Scientist: The site on our target, an ankyrin repeat protein from an unclassified Nitrospira, mixes greasy helical surface with acidic and basic side chains. How does a 74-residue minibinder cover the one while accommodating the others?

The target is: MAGDTTGARQSVSGIANRSYLREAWQTILFVAAGHRDVQGVKDTIVSCPDQSLLRCHAYRDIPLDFLKDGNLAGAVEIAQTMGDCGGLPLLLIVVYLMDKGDLVRARETLPHIADDGIRTFILNMMDERQEKDRDRPDTSHP

The starting binder is: SMTIVEIFVKLTDQFAKQFGGGDEEFKELKDIADFLKENDNGDDFSDYSEEMQEAIDKFLDLFSKLLKEAQARQ

Colleague: We can follow it change by change. Every structure and binding effect here is computed, with none measured.

Scientist: Binder F63, in helix 3, rests against target F121. Does F63Y bind more tightly?

Colleague: No, predicted binding is far weaker. The model cannot place this variant reliably, so contacts offer no explanation. Burying a hydroxyl may be costly.

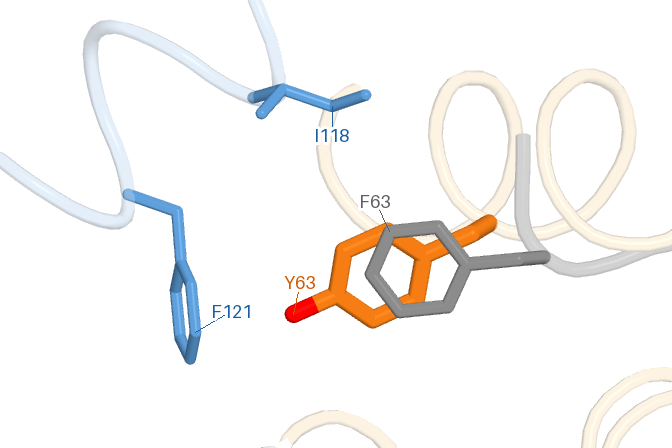
F63Y near target I118 and F121, with the old side chain gray, the new orange and target residues blue. Dashes in these pictures mark polar contacts in a single prediction; the text follows the consensus of the predictions, so the two can differ.

Scientist: If F63A removes that ring from target F121, should we expect improvement?

Colleague: No, expect a decline. Alanine makes no lasting contact, and binder L11 and Q18 lose contacts too. Phenylalanine probably fills space that a methyl cannot.

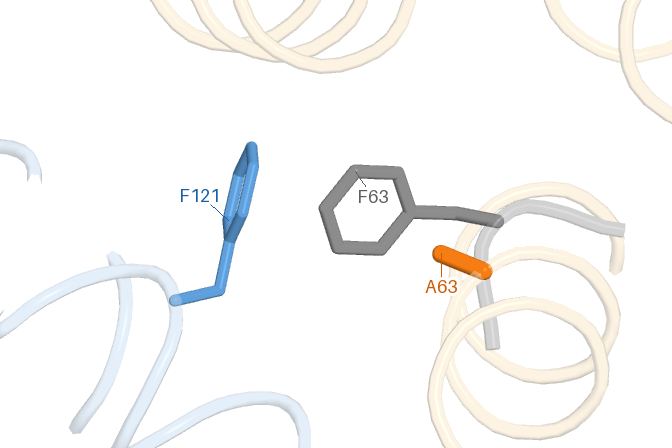
F63A beside target F121.

Scientist: Binder L11, in helix 1, touches target L91. How do you rate L11I?

Colleague: Most likely beneficial, and it becomes the current lead. Isoleucine keeps target L91 and adds V95 and F121, suggesting its branching fits this nonpolar surface better.

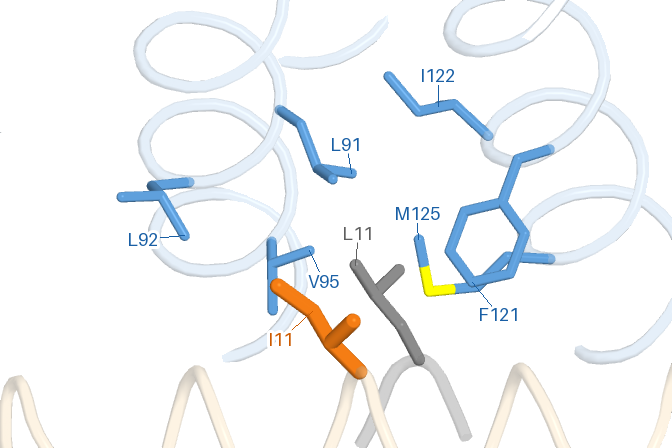
L11I among target L91, V95 and F121.

Scientist: Binder loop residue D44 forms a salt bridge with target K68. Does binding drop with D44K?

Colleague: No, predicted binding climbs, and the change is kept. Lysine lies against target D61 and pairs with D65, so a positive charge plausibly suits this acidic patch. The pose also shifts, rearranging helix 1 contacts.

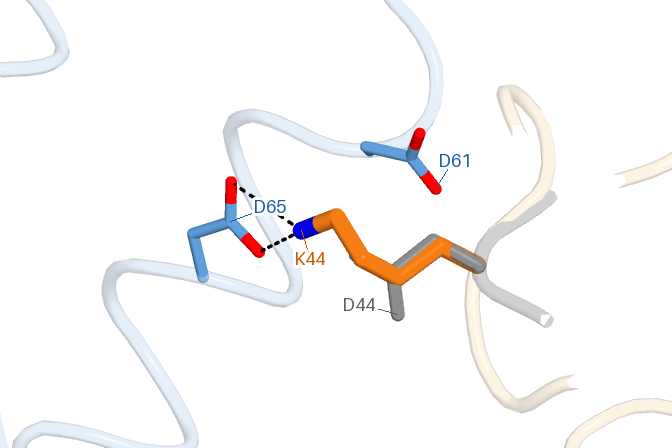
D44K near target D61 and D65, with the old binder laid onto the new pose.

Scientist: In helix 1, binder Q14 touches target F121 and M125 and hydrogen-bonds to E128. In helix 3, binder E50 grazes target H57. Does Q14D+E50Q keep, gain or lose binding?

Colleague: It likely keeps it, leaving the current lead in place. Aspartate retains target M125 but sits near the like-charged E128, and glutamine has no steady partner. The lost contacts appear dispensable.

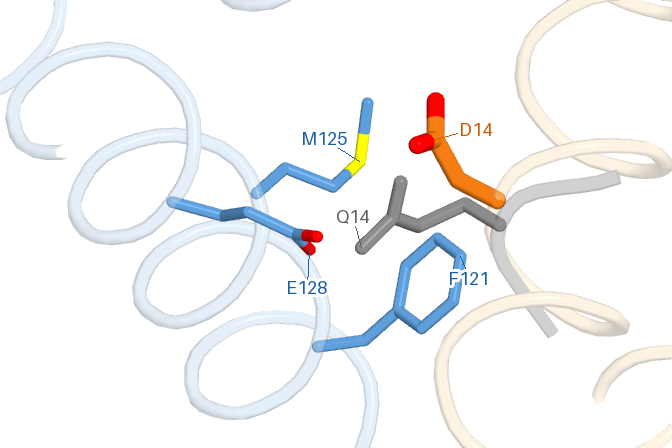
Q14D beside target F121, M125 and E128.

Scientist: Should I worry about E50S alone, given that faint contact with target H57?

Colleague: No, predicted binding is unaffected, and the change is set aside. Serine makes no stable contact, so apparently little was at stake.

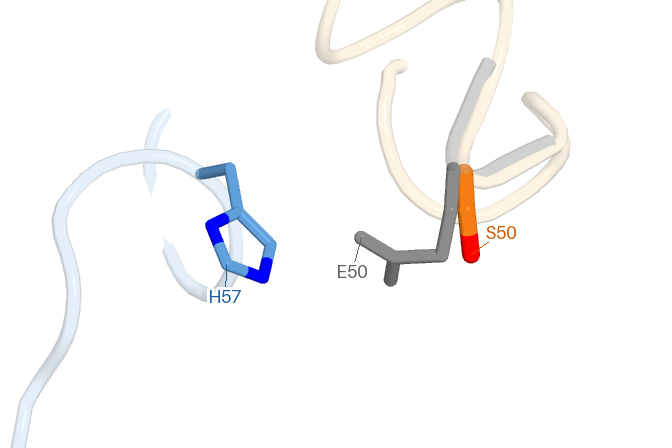
E50S near target H57.

Scientist: Q14E puts an acid where the binder hydrogen-bonds to target E128. Is binding tighter?

Colleague: No, it is predicted to be essentially unchanged, so Q14 stays. Glutamate loses that bond and faces a like charge, but still touches target F121 and M125. The hydrogen bond seems to matter little.

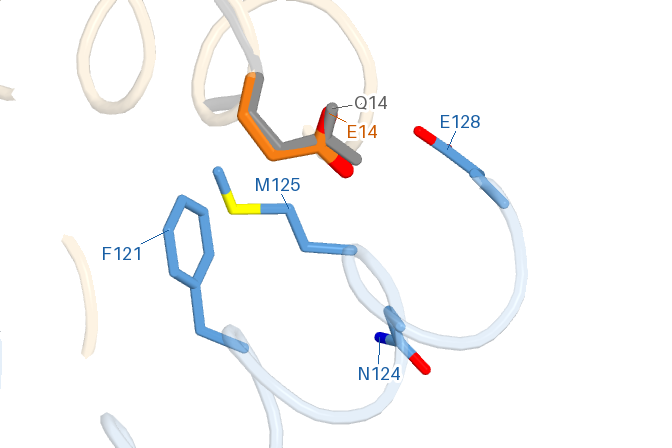
Q14E beside target F121, M125 and E128.

Scientist: In helix 3, binder F63 now touches target I118 and F121, and binder S64 hydrogen-bonds to target D115. Should F63Y+S64D improve things?

Colleague: No, expect a decline. Tyrosine contacts target L88, L91 and F121, aspartate sits near the negative D115, and binder K44 loses its contacts. Repulsion and hydroxyl burial are both plausible causes.

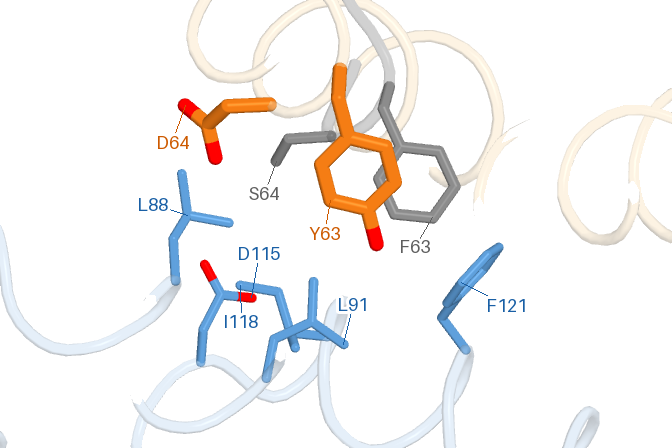
F63Y+S64D among target L88, L91, D115 and F121.

Scientist: Binder I4, in helix 1, nestles against target L64 and L92. Rate I4M.

Colleague: Harmful, most likely. Methionine keeps only target L64, and binder S46 loses its hydrogen bonds to target D61. A flexible chain may bridge the two leucines less well.

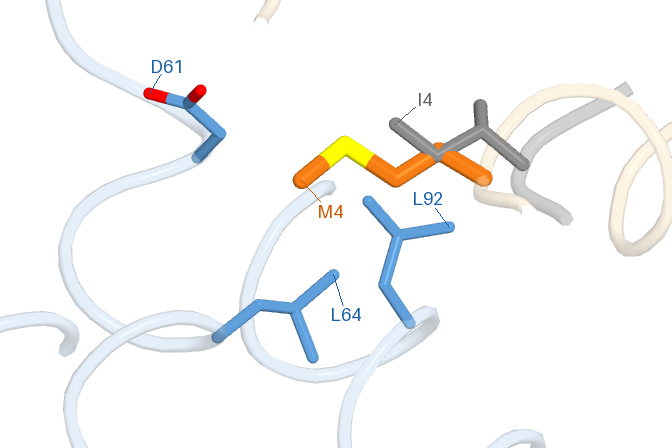
I4M near target D61, L64 and L92.

Scientist: Binder F19, in helix 1, leans on target F121. Does F19Q make binding drop?

Colleague: No, it holds steady in the prediction, and F19 stays. Glutamine loses the contact, while binder E50 and Q53 gain hydrogen bonds elsewhere. This ring seems peripheral.

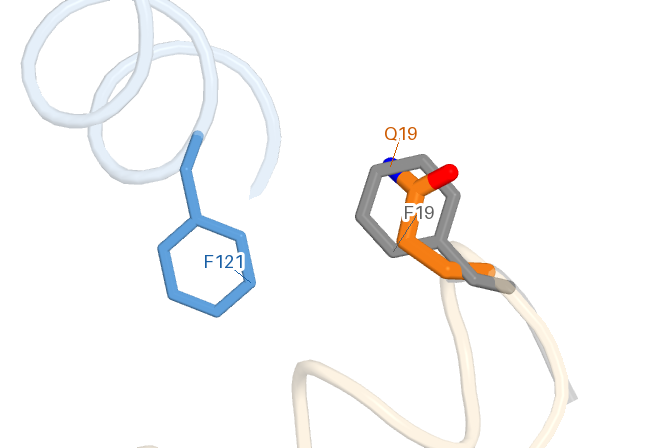
F19Q beside target F121.

Scientist: The binder's terminal S1 brushes target Y96, D99 and K100, while binder K44 engages target D61 and D65. Does S1D+K44S keep, gain or lose binding?

Colleague: It likely keeps it, and neither change is adopted. Aspartate hydrogen-bonds to target Y96 and pairs with K100, while serine gives up the bridge to target D65. Gain and loss may cancel.

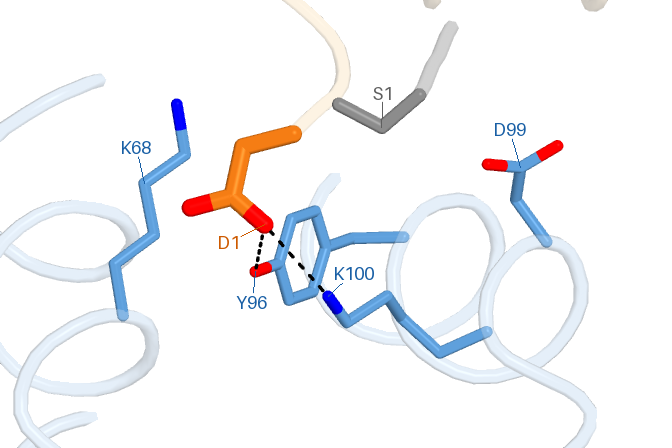
S1D near target Y96, D99 and K100.

Scientist: Binder K17, in helix 1, pairs with target E128, and binder loop residue S46 hydrogen-bonds to target D61. Could K17H+S46N wreck binding?

Colleague: No, it seems to leave modelled binding alone, and the current lead stands. Histidine hydrogen-bonds to target E128, while asparagine keeps D61 and adds the backbone of target A58. These look like comparable polar contacts.

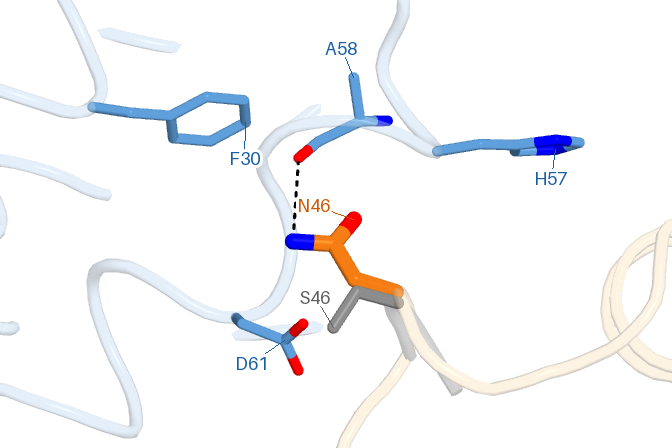
S46N near target H57, A58 and D61.

Scientist: I4V shortens the binder side chain spanning target L64 and L92. Does it bind more tightly?

Colleague: No, predicted binding is weaker. Valine reaches only target L92. Together with methionine's result, this suggests that both isoleucine's length and its shape count.

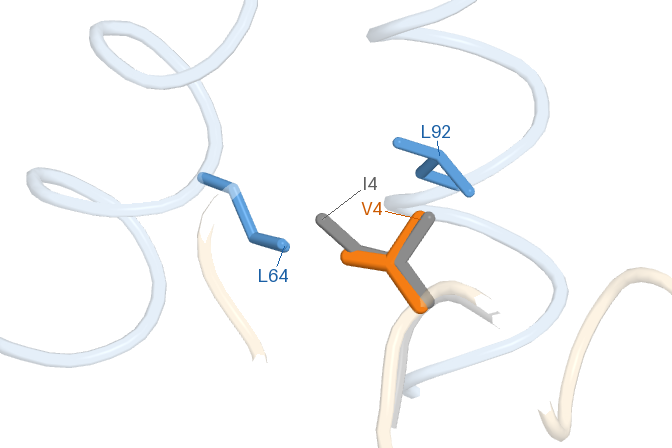
I4V beside target L64 and L92.

Scientist: Binder L67, in helix 3, covers target G117, I118 and F121. Should we expect improvement from L67F?

Colleague: No, expect a steep decline. Phenylalanine loses target I118, and binder I11 and K17 lose contacts too. The larger ring may prevent the helices from seating properly.

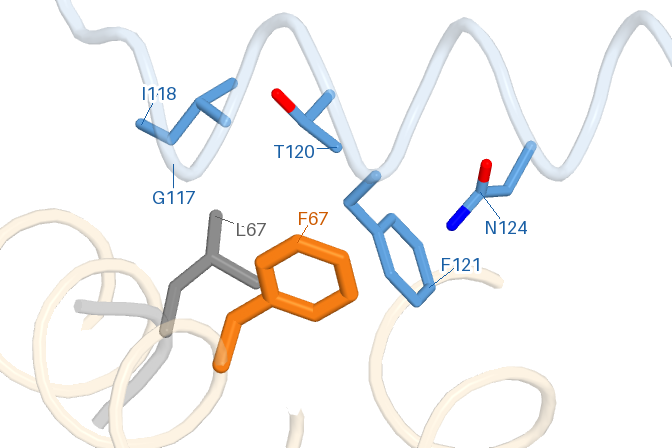
L67F among target G117, I118 and F121.

Scientist: In helix 3, binder Q53 touches target H57, and binder D57 pairs with target R60. Rate Q53E+D57G.

Colleague: Most likely harmful. Glutamate finds no steady partner, and glycine hardly reaches target R60. The lost salt bridge or glycine's tendency to loosen helices could contribute, though neither change is isolated.

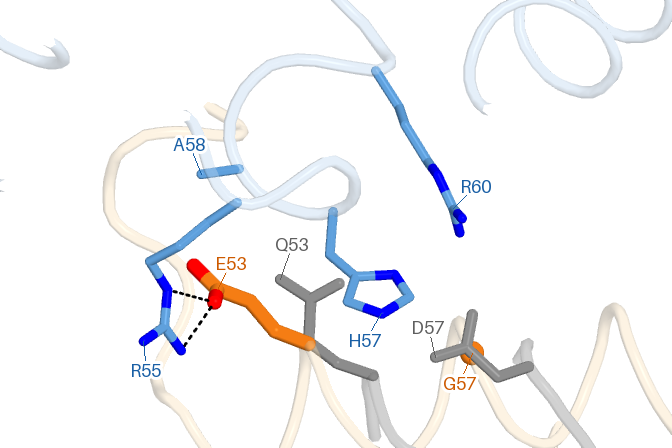
Q53E+D57G near target H57 and R60.

Scientist: Binder K44 bridges to target D65, and binder Q53 rests on target H57. Does binding drop with K44D+Q53E?

Colleague: Yes, it is predicted to drop. Aspartate faces the like-charged target D65, glutamate only skims H57, and binder F45 loses target L88 and L92. Repulsion fits the earlier round at position 44, but Q53E may share the blame.

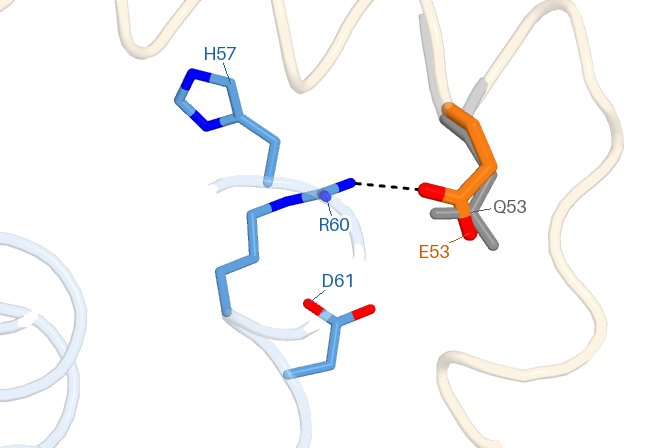
Q53E near target H57, R60 and D61, with the old binder laid onto the new pose.

Scientist: In helix 3, binder L60 touches target L88, while binder L67 covers target G117, I118 and F121. Does L60Y+L67N keep, gain or lose binding?

Colleague: It likely gains, and both changes enter the current lead. Tyrosine spreads across target G87, L88, L91 and I118, while asparagine keeps G117 and F121. The ring's broader coverage is a plausible reason, but the credit belongs to the pair.

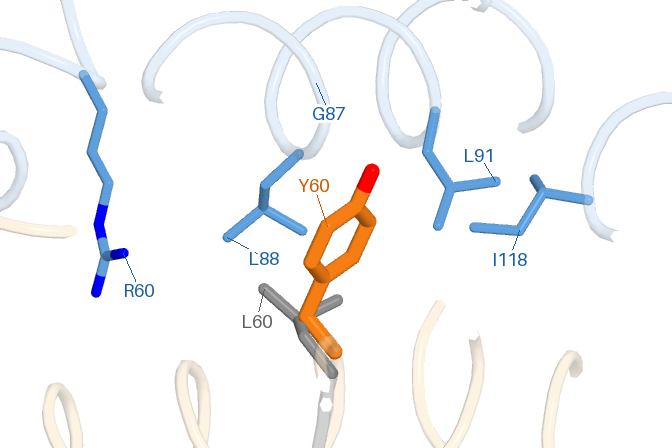
L60Y among target G87, L88, L91 and I118.

Scientist: K44E+Y60L replaces the binder lysine paired with target D65 and the tyrosine covering that patch. Should I worry?

Colleague: Yes, binding is predicted to worsen sharply. Glutamate has no lasting contact, and leucine reaches only target R60 and L88. Losing charge pairing and nonpolar coverage together probably explains it.

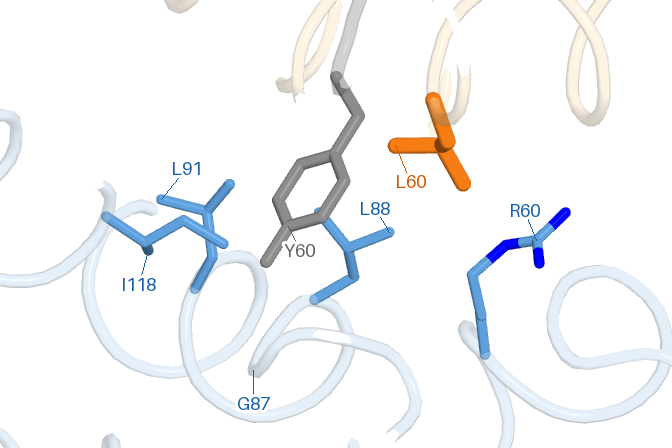
Y60L among target R60, L88, L91 and I118.

Scientist: The binder's own K68, in helix 3, forms a salt bridge with target D115. Does K68I bind more tightly?

Colleague: No, predicted binding is essentially unchanged, so lysine stays. Isoleucine makes no steady contact. The bridge may be worth little, or regained contacts from binder F19 and Q71 may compensate.

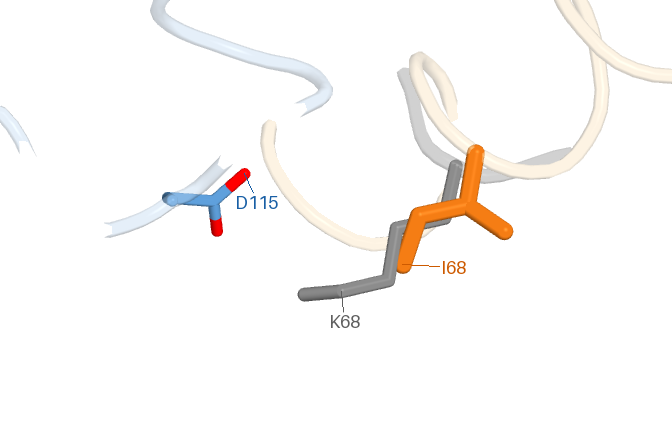
K68I near target D115.

Scientist: Which design comes out best, and what does this target want?

Colleague: The best carries L11I+D44K+L60Y+L67N and is predicted to bind far better than the start, with a confidently modelled interface.

Its sequence is: SMTIVEIFVKITDQFAKQFGGGDEEFKELKDIADFLKENDNGDKFSDYSEEMQEAIDKFYDLFSKLNKEAQARQ

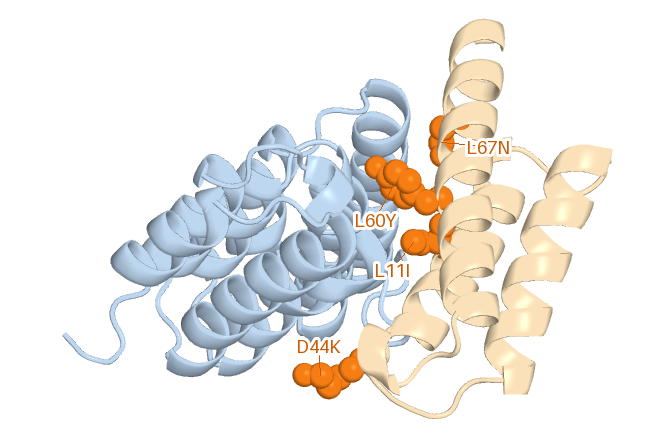
The final complex, with the target pale blue, the binder pale orange and side chains that differ from the start as orange spheres.

Colleague: The predictions favor closely fitted nonpolar side chains over target L64, L88, L91, L92, I118 and F121. On the binder, that means isoleucine at 4 and 11, phenylalanine at 63, and tyrosine at 60 paired with asparagine at 67. Binder F45 also sits in this core, though no round changes it.

Around the core, they favor complementary polar groups: lysine at binder 44 facing target D61 and D65 and, less certainly, binder D57 against target R60 and binder S64 against target D115. Binder positions 14, 17, 19, 46, 50 and 68 tolerate the substitutions tried.

They disfavor methionine or valine at binder 4, alanine or tyrosine at 63, phenylalanine at 67 and acids at 44. On the evidence of paired changes only, they also disfavor acids at 53 and 64 and glycine at 57.